Scientist: How does a small helical binder grip a surface that mixes greasy side chains, exposed backbone and charged groups? The target is a molybdopterin dinucleotide-binding domain-containing protein from a Candidatus Bathyarchaeota archaeon.

Target sequence: MSSHVSRQFKLVITRTHNSELMSKMGSLNSEYANSVAIVSISKSSMVEMGIKNGDNVEVSSLFNSVVVRVKADESLEDDVAVMPMSPWSMSLLPPFMGQEGFPIYGRVMVSIKPTSKTTTKLQELLSSD

Starting binder: SLYELFMRQYDESQEEYDKLSKELKKEFPGLSPDERYAKIVKMMKGFPKRNKKQLREALKAEQ

Computed backbone of the complex, before any changes:
Amino acid sequence: MSSHVSRQFKLVITRTHNSELMSKMGSLNSEYANSVAIVSISKSSMVEMGIKNGDNVEVSSLFNSVVVRVKADESLEDDVAVMPMSPWSMSLLPPFMGQEGFPIYGRVMVSIKPTSKTTTKLQELLSSD
Amino acid sequence: SLYELFMRQYDESQEEYDKLSKELKKEFPGLSPDERYAKIVKMMKGFPKRNKKQLREALKAEQ
Repeated sequence: MSSHVSRQFKLVITRTHNSELMSKMGSLNSEYANSVAIVSISKSSMVEMGIKNGDNVEVSSLFNSVVVRVKADESLEDDVAVMPMSPWSMSLLPPFMGQEGFPIYGRVMVSIKPTSKTTTKLQELLSSD
Repeated sequence: SLYELFMRQYDESQEEYDKLSKELKKEFPGLSPDERYAKIVKMMKGFPKRNKKQLREALKAEQ
């Protein structure tokens, strides 16, 4: 209770359709990461955790951990984290999310904490298994 | 583009999952959703490996 470094959130993954983003994603690996390797949480949560827009955070689920950049979104509830659908965010989920969802897991929870590490490289996400 | 490839791989994997789920519901109606999920994960074991390989190759082609 005295530390806010590792807080839990309900993970929501969104499918983005944005012509500007799609154009950037087709060109450069670094621009792709800059656009989708992000997590949004409430401003209140960021204040409590002592972090600011653009800070690196480690997002961890039961299945994996990734380092992304954090961004404030004042529209979010304090227990929600939002990520665009991407190799970064989907690595936090169990394999294959059918139309029934994940019956045994329910809503996937993540913990988020500040880190000195930089954004997980796409090559690193693709090299395991 | 890497974005388009990733999204297509996701859609294809979800389509195969849904197909297998329907088949298992018909052939083994006594399986719980958890049991069906576990079976399908085994049946689709090669999808994540193939998908990662394709993405690695596409990433190299963009360098």

Colleague: It has to cover the nonpolar parts without stranding polar groups away from water. The structures here are computed, as is every verdict on whether binding rises, falls or holds; nothing is measured.

Scientist: The first candidate makes Y3H and L59A in the binder. What happens?

Colleague: It comes out ahead in the prediction and becomes the parent. On the first helix, histidine gives up tyrosine's hydrogen bond to the target's T16 backbone and forms one with target Y32. On the second, alanine sheds leucine's packing against target L122 and Q123 and only grazes N29. Smaller residues may fit better, though neither edit can claim the gain alone.

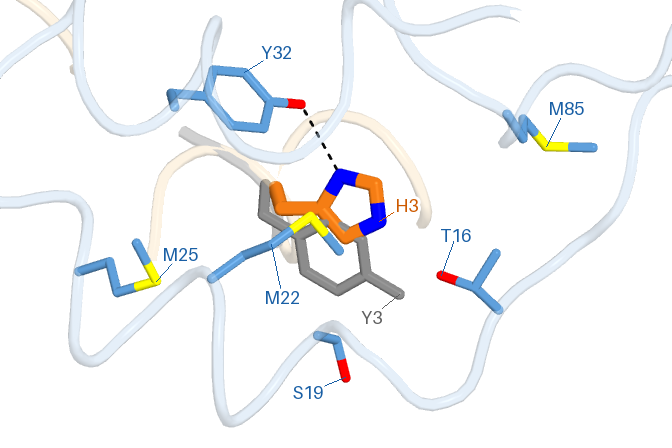
Y3H near target T16, M22 and Y32, with the old side chain gray, the new one orange and target residues blue. Each close-up shows one of several predicted models, with close polar atoms joined by dashes; a bond that most other predictions lack is treated as absent in the text.

Scientist: What about P48L with E62A on that parent?

Colleague: Computed binding goes up, so both edits carry forward into a new parent. Proline touches target F96, while leucine covers P95 too, plausibly a better match for that nonpolar loop. Near the binder's end, glutamate merely brushes target S27, whereas A62 makes a backbone-to-backbone hydrogen bond with target N29. Either edit could be responsible.

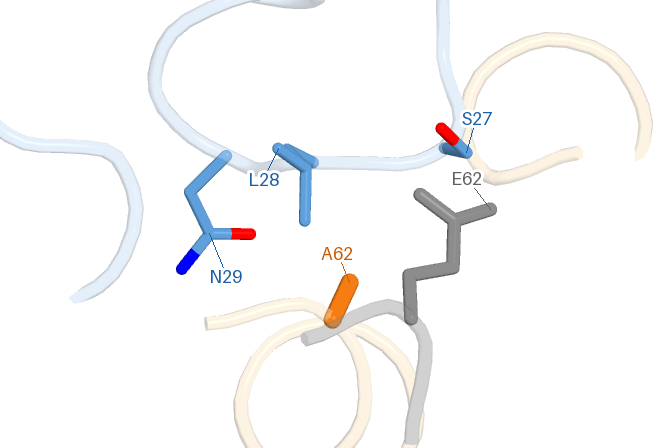
E62A beside target S27, L28 and N29, with the old binder laid onto the new pose.

Scientist: And Y37A with A59Q?

Colleague: That candidate falls far behind in the prediction. Binder Y37 hydrogen-bonds to the target's P95 backbone and lies against F96, G101, F102 and P103; alanine holds none of this. Glutamine adds contacts with target Q123 and L126, but apparently cannot make up for the missing ring.

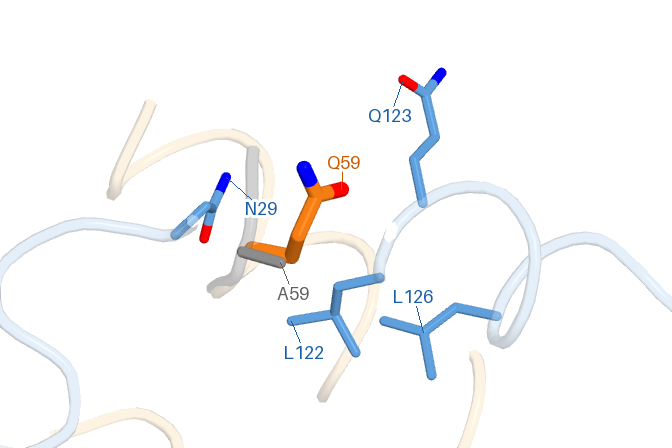
A59Q among target N29, L122, Q123 and L126.

Scientist: Suppose H3Y and A59L restore the original residues.

Colleague: Computed binding drops sharply. Tyrosine touches target H17, M22 and Y32 but lacks histidine's hydrogen bond to Y32. Leucine regains target Q123 while losing alanine's backbone bond to N29. The smaller pair is again preferred, despite touching less of the target.

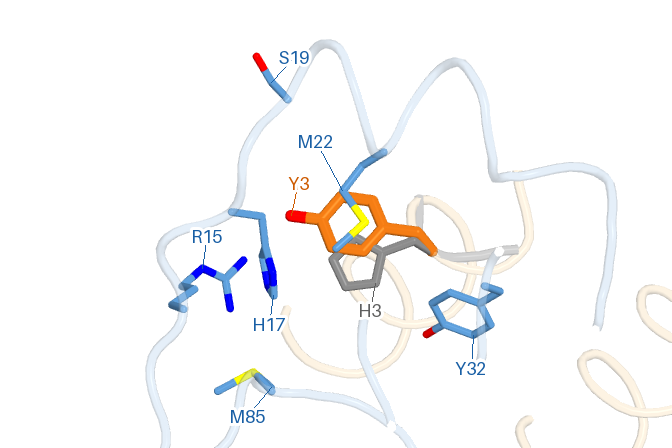
H3Y near target H17, M22 and Y32.

Scientist: How do E4Y and K60R fare?

Colleague: They come out behind in the prediction. Binder position 4 trades contact with target S23 for M22, and arginine, like lysine, only skims target Q123. Elsewhere, binder Q14 and Y17 lose hydrogen bonds to target Q99 and E100. The local changes don't clearly explain this.

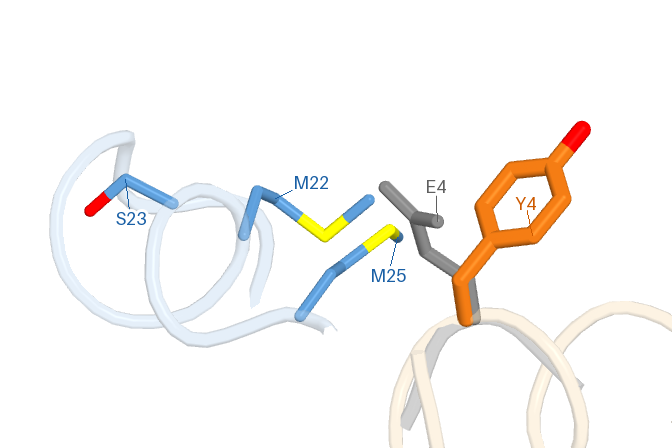
E4Y beside target M22, S23 and M25.

Scientist: Q14R together with A59L?

Colleague: Computed binding goes down a long way. Binder Q14 hydrogen-bonds to the target's M97 backbone and, through its own backbone, to Q99. The longer arginine bonds to the target's G98 backbone instead, and leucine again forfeits the bond to target N29. Both may disturb the fit.

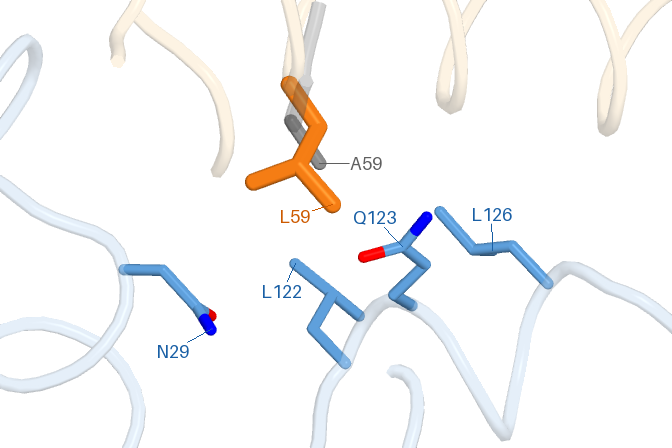
A59L against target N29, L122, Q123 and L126.

Scientist: What if L48E and K60E introduce acids?

Colleague: The prediction puts that candidate far behind. Neither glutamate keeps a steady contact. Binder K60 has little to lose, but L48 covers target P95 and F96, which offer a charged side chain no compensation for leaving water. That seems the likelier cost.

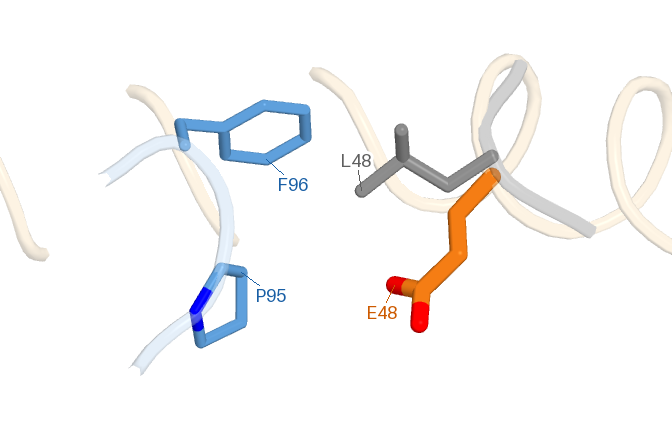
L48E next to target P95 and F96.

Scientist: Take Y10N with K25R.

Colleague: Computed binding falls steeply. On the binder's first helix, Y10 rests on target M85 and M90, sulfur-bearing side chains that suit an aromatic ring; asparagine hardly reaches M90. Arginine keeps the positive charge but loses lysine's salt bridge to target E100. Either loss could matter.

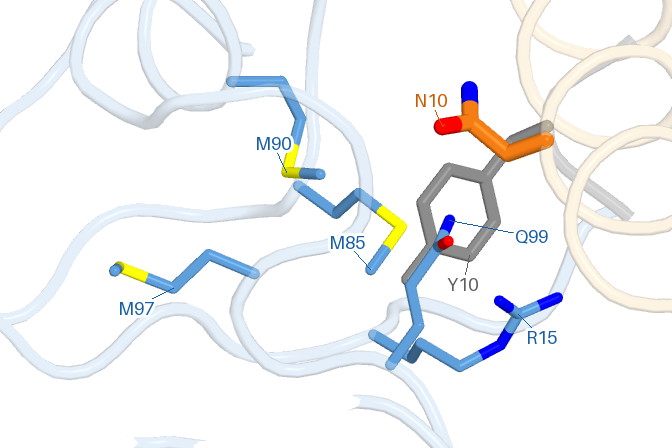
Y10N near target M85 and M90.

Scientist: And E4D with P33M?

Colleague: This pair lands far behind in the prediction. The shorter aspartate loses target S23, and methionine only grazes target E100 and F102, where proline sits against E100. Proline's rigidity may help set the start of the binder's second helix, but the contacts alone hardly explain so large a drop.

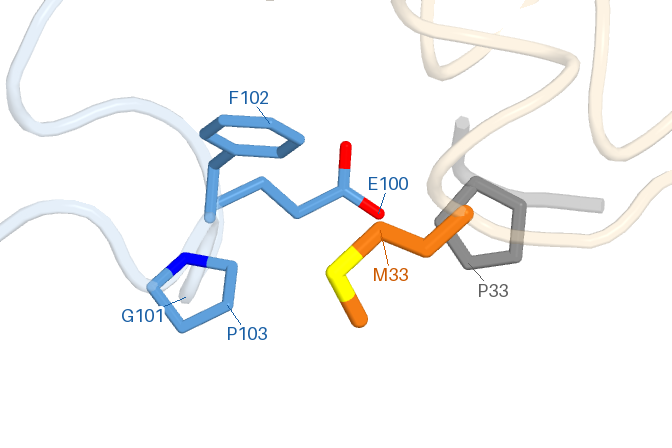
P33M beside target E100, G101, F102 and P103.

Scientist: What do L2A and L48T do?

Colleague: They send computed binding far down. Binder position 2 loses its packing on target Y32, and threonine barely reaches target F96, leaving P95 behind. Both edits shorten a leucine, probably uncovering nonpolar surface at separate parts of the site.

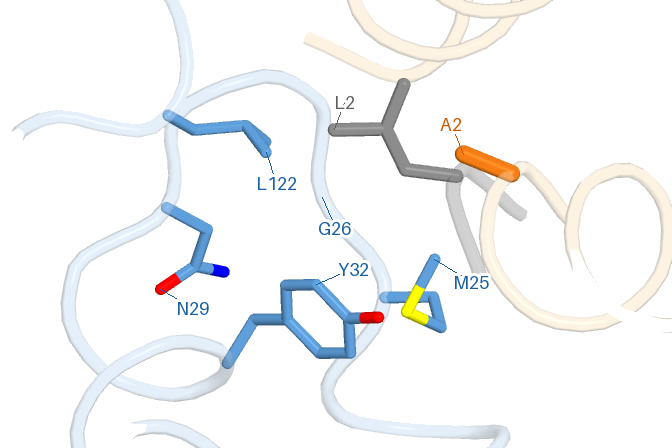
L2A near target M25, N29 and Y32.

Scientist: Then L48Y with A62V?

Colleague: It comes out far behind in the prediction. Tyrosine retains leucine's contacts with target P95 and F96. Valine loses alanine's backbone bond to target N29, and binder A59 slips off target L122. A branched side chain may unsettle this end of the helix, though tyrosine's bulk could also contribute.

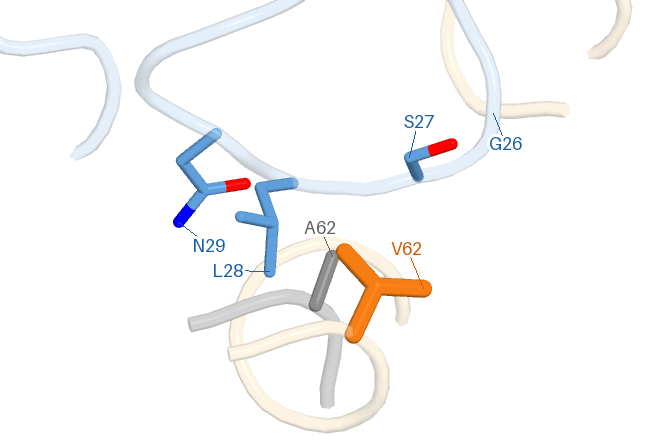
A62V alongside target S27, L28 and N29.

Scientist: How about K49R and A59Y?

Colleague: Computed binding goes down heavily. Arginine, like lysine, only brushes target D129. Tyrosine keeps the backbone bond to target N29 and adds Q123, yet binder Q14, Y17 and Y37 lose contacts along the target's Q99 to G101 stretch. Bulk at position 59 may shift the whole binder.

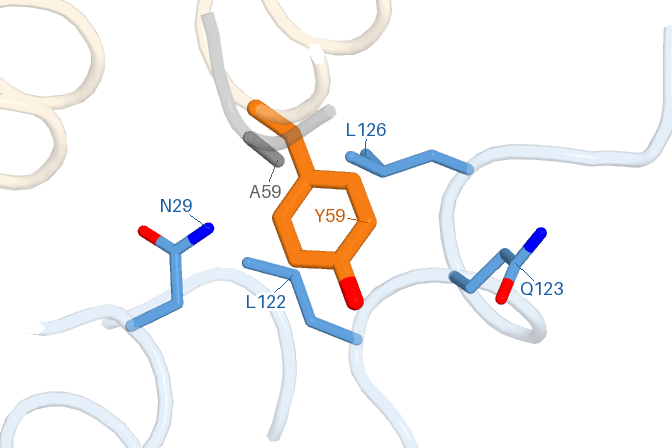
A59Y among target N29, L122, Q123 and L126.

Scientist: Y37Q with V41I?

Colleague: That candidate trails far behind in the prediction. Isoleucine touches target F96 as valine does. Glutamine hydrogen-bonds to the target's F96 and G98 backbone but loses tyrosine's broad packing. As with alanine here, the result suggests that the ring matters, and hydrogen bonds seem a poor substitute.

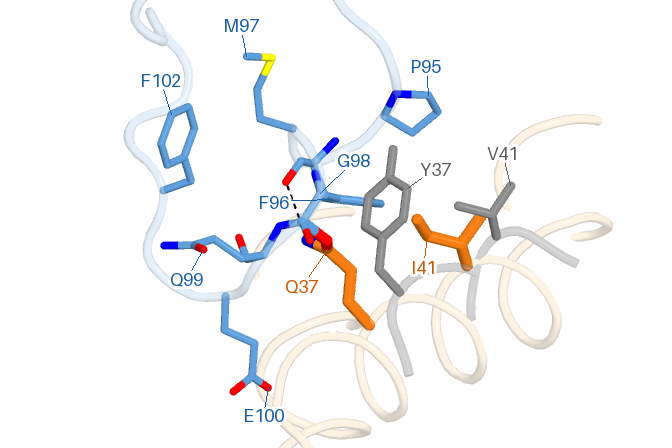
Y37Q and V41I by the target loop that includes P95, F96 and G98.

Scientist: And L48I with K49R?

Colleague: Computed binding stays about level, and the parent is kept. Isoleucine holds target F96 without P95, and arginine still just grazes target D129. Another aliphatic residue of leucine's size is apparently tolerated. This also points toward A59Y as the trouble in the earlier K49R pairing.

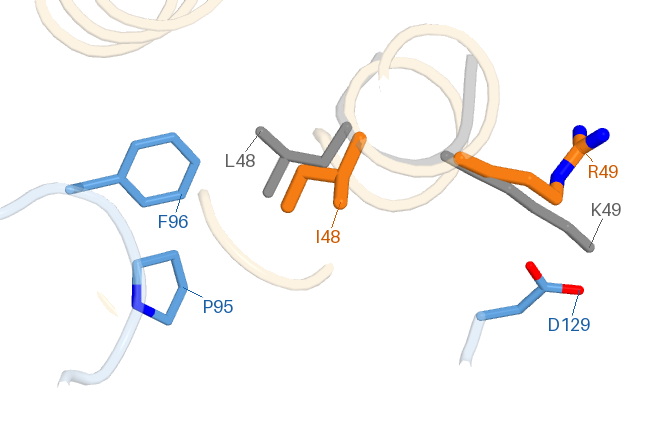
L48I and K49R near target P95, F96 and D129.

Scientist: What comes of D34E with K52G?

Colleague: A large fall in computed binding. Position 34 loses only a glancing touch on target G101. Binder K52, however, lies against target L126 and hydrogen-bonds to both the backbone and side chain of S128. Glycine loses all that and tends to destabilize helices, making it the likelier cause.

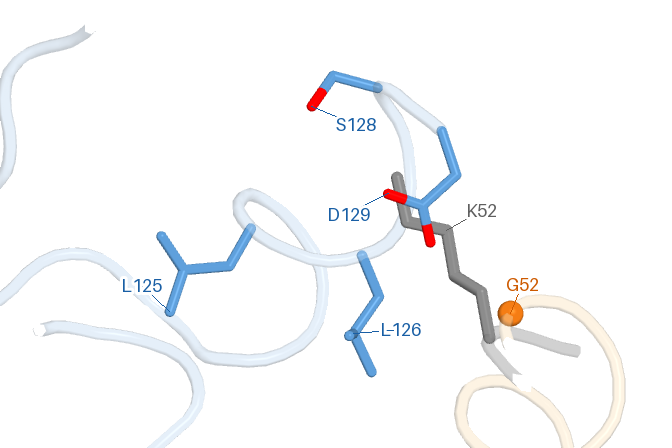
K52G near target L126, S128 and D129.

Scientist: Q14P and R56L?

Colleague: They come out far behind in the prediction, and no reliable binding pose emerges, so the new contacts are unknown. In the parent, binder Q14 bonds to target M97 and Q99, and binder R56 both lies against target L126 and bonds to its backbone. Proline could disrupt the first helix, and leucine's side chain cannot donate a hydrogen bond.

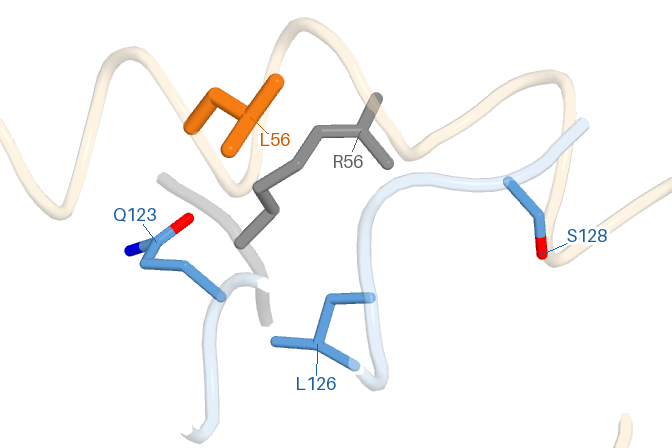
R56L near target Q123, L126 and S128, with the variant laid onto the parent's pose.

Scientist: Which design is best overall?

Colleague: The one carrying Y3H, P48L, L59A and E62A. It comes out far ahead of the start in the prediction, with a confidently modelled interface.

Final binder: SLHELFMRQYDESQEEYDKLSKELKKEFPGLSPDERYAKIVKMMKGFLKRNKKQLREAAKAAQ

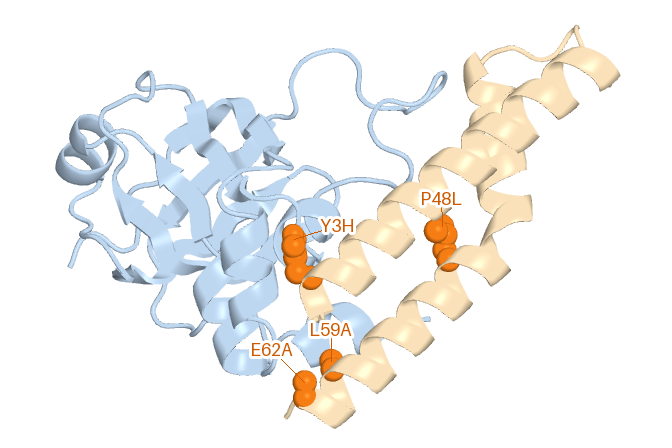
The whole final complex, with the target pale blue, the binder pale orange and side chains that differ from the start as orange spheres.

Scientist: So what does this target want from a binder?

Colleague: The predictions favor nonpolar cover for the target's P95 and F96 loop: tyrosine at binder position 37 and leucine or isoleucine at 48, supported by Y17, V41 and M44. Binder F6 and Y10 supply rings for target M85 and M90, while binder L2 and H3 meet target Y32.

Polar contacts surround these patches. Binder D11 pairs with target R15, binder K25 and R36 with target E100, and binder Q14 with the target's M97 backbone. The long binder side chains K52 and R56 lie on target L126 while donating hydrogen bonds. Near target N29, the predictions favor alanines at binder positions 59 and 62, whose backbones make the bonds.

Since the edits come in pairs, individual preferences remain inferences. The predictions argue against bulk at 59 or 62, a charged or small polar residue at 48, removing the rings at 10 or 37, and glycine or proline at contact positions in mid-helix.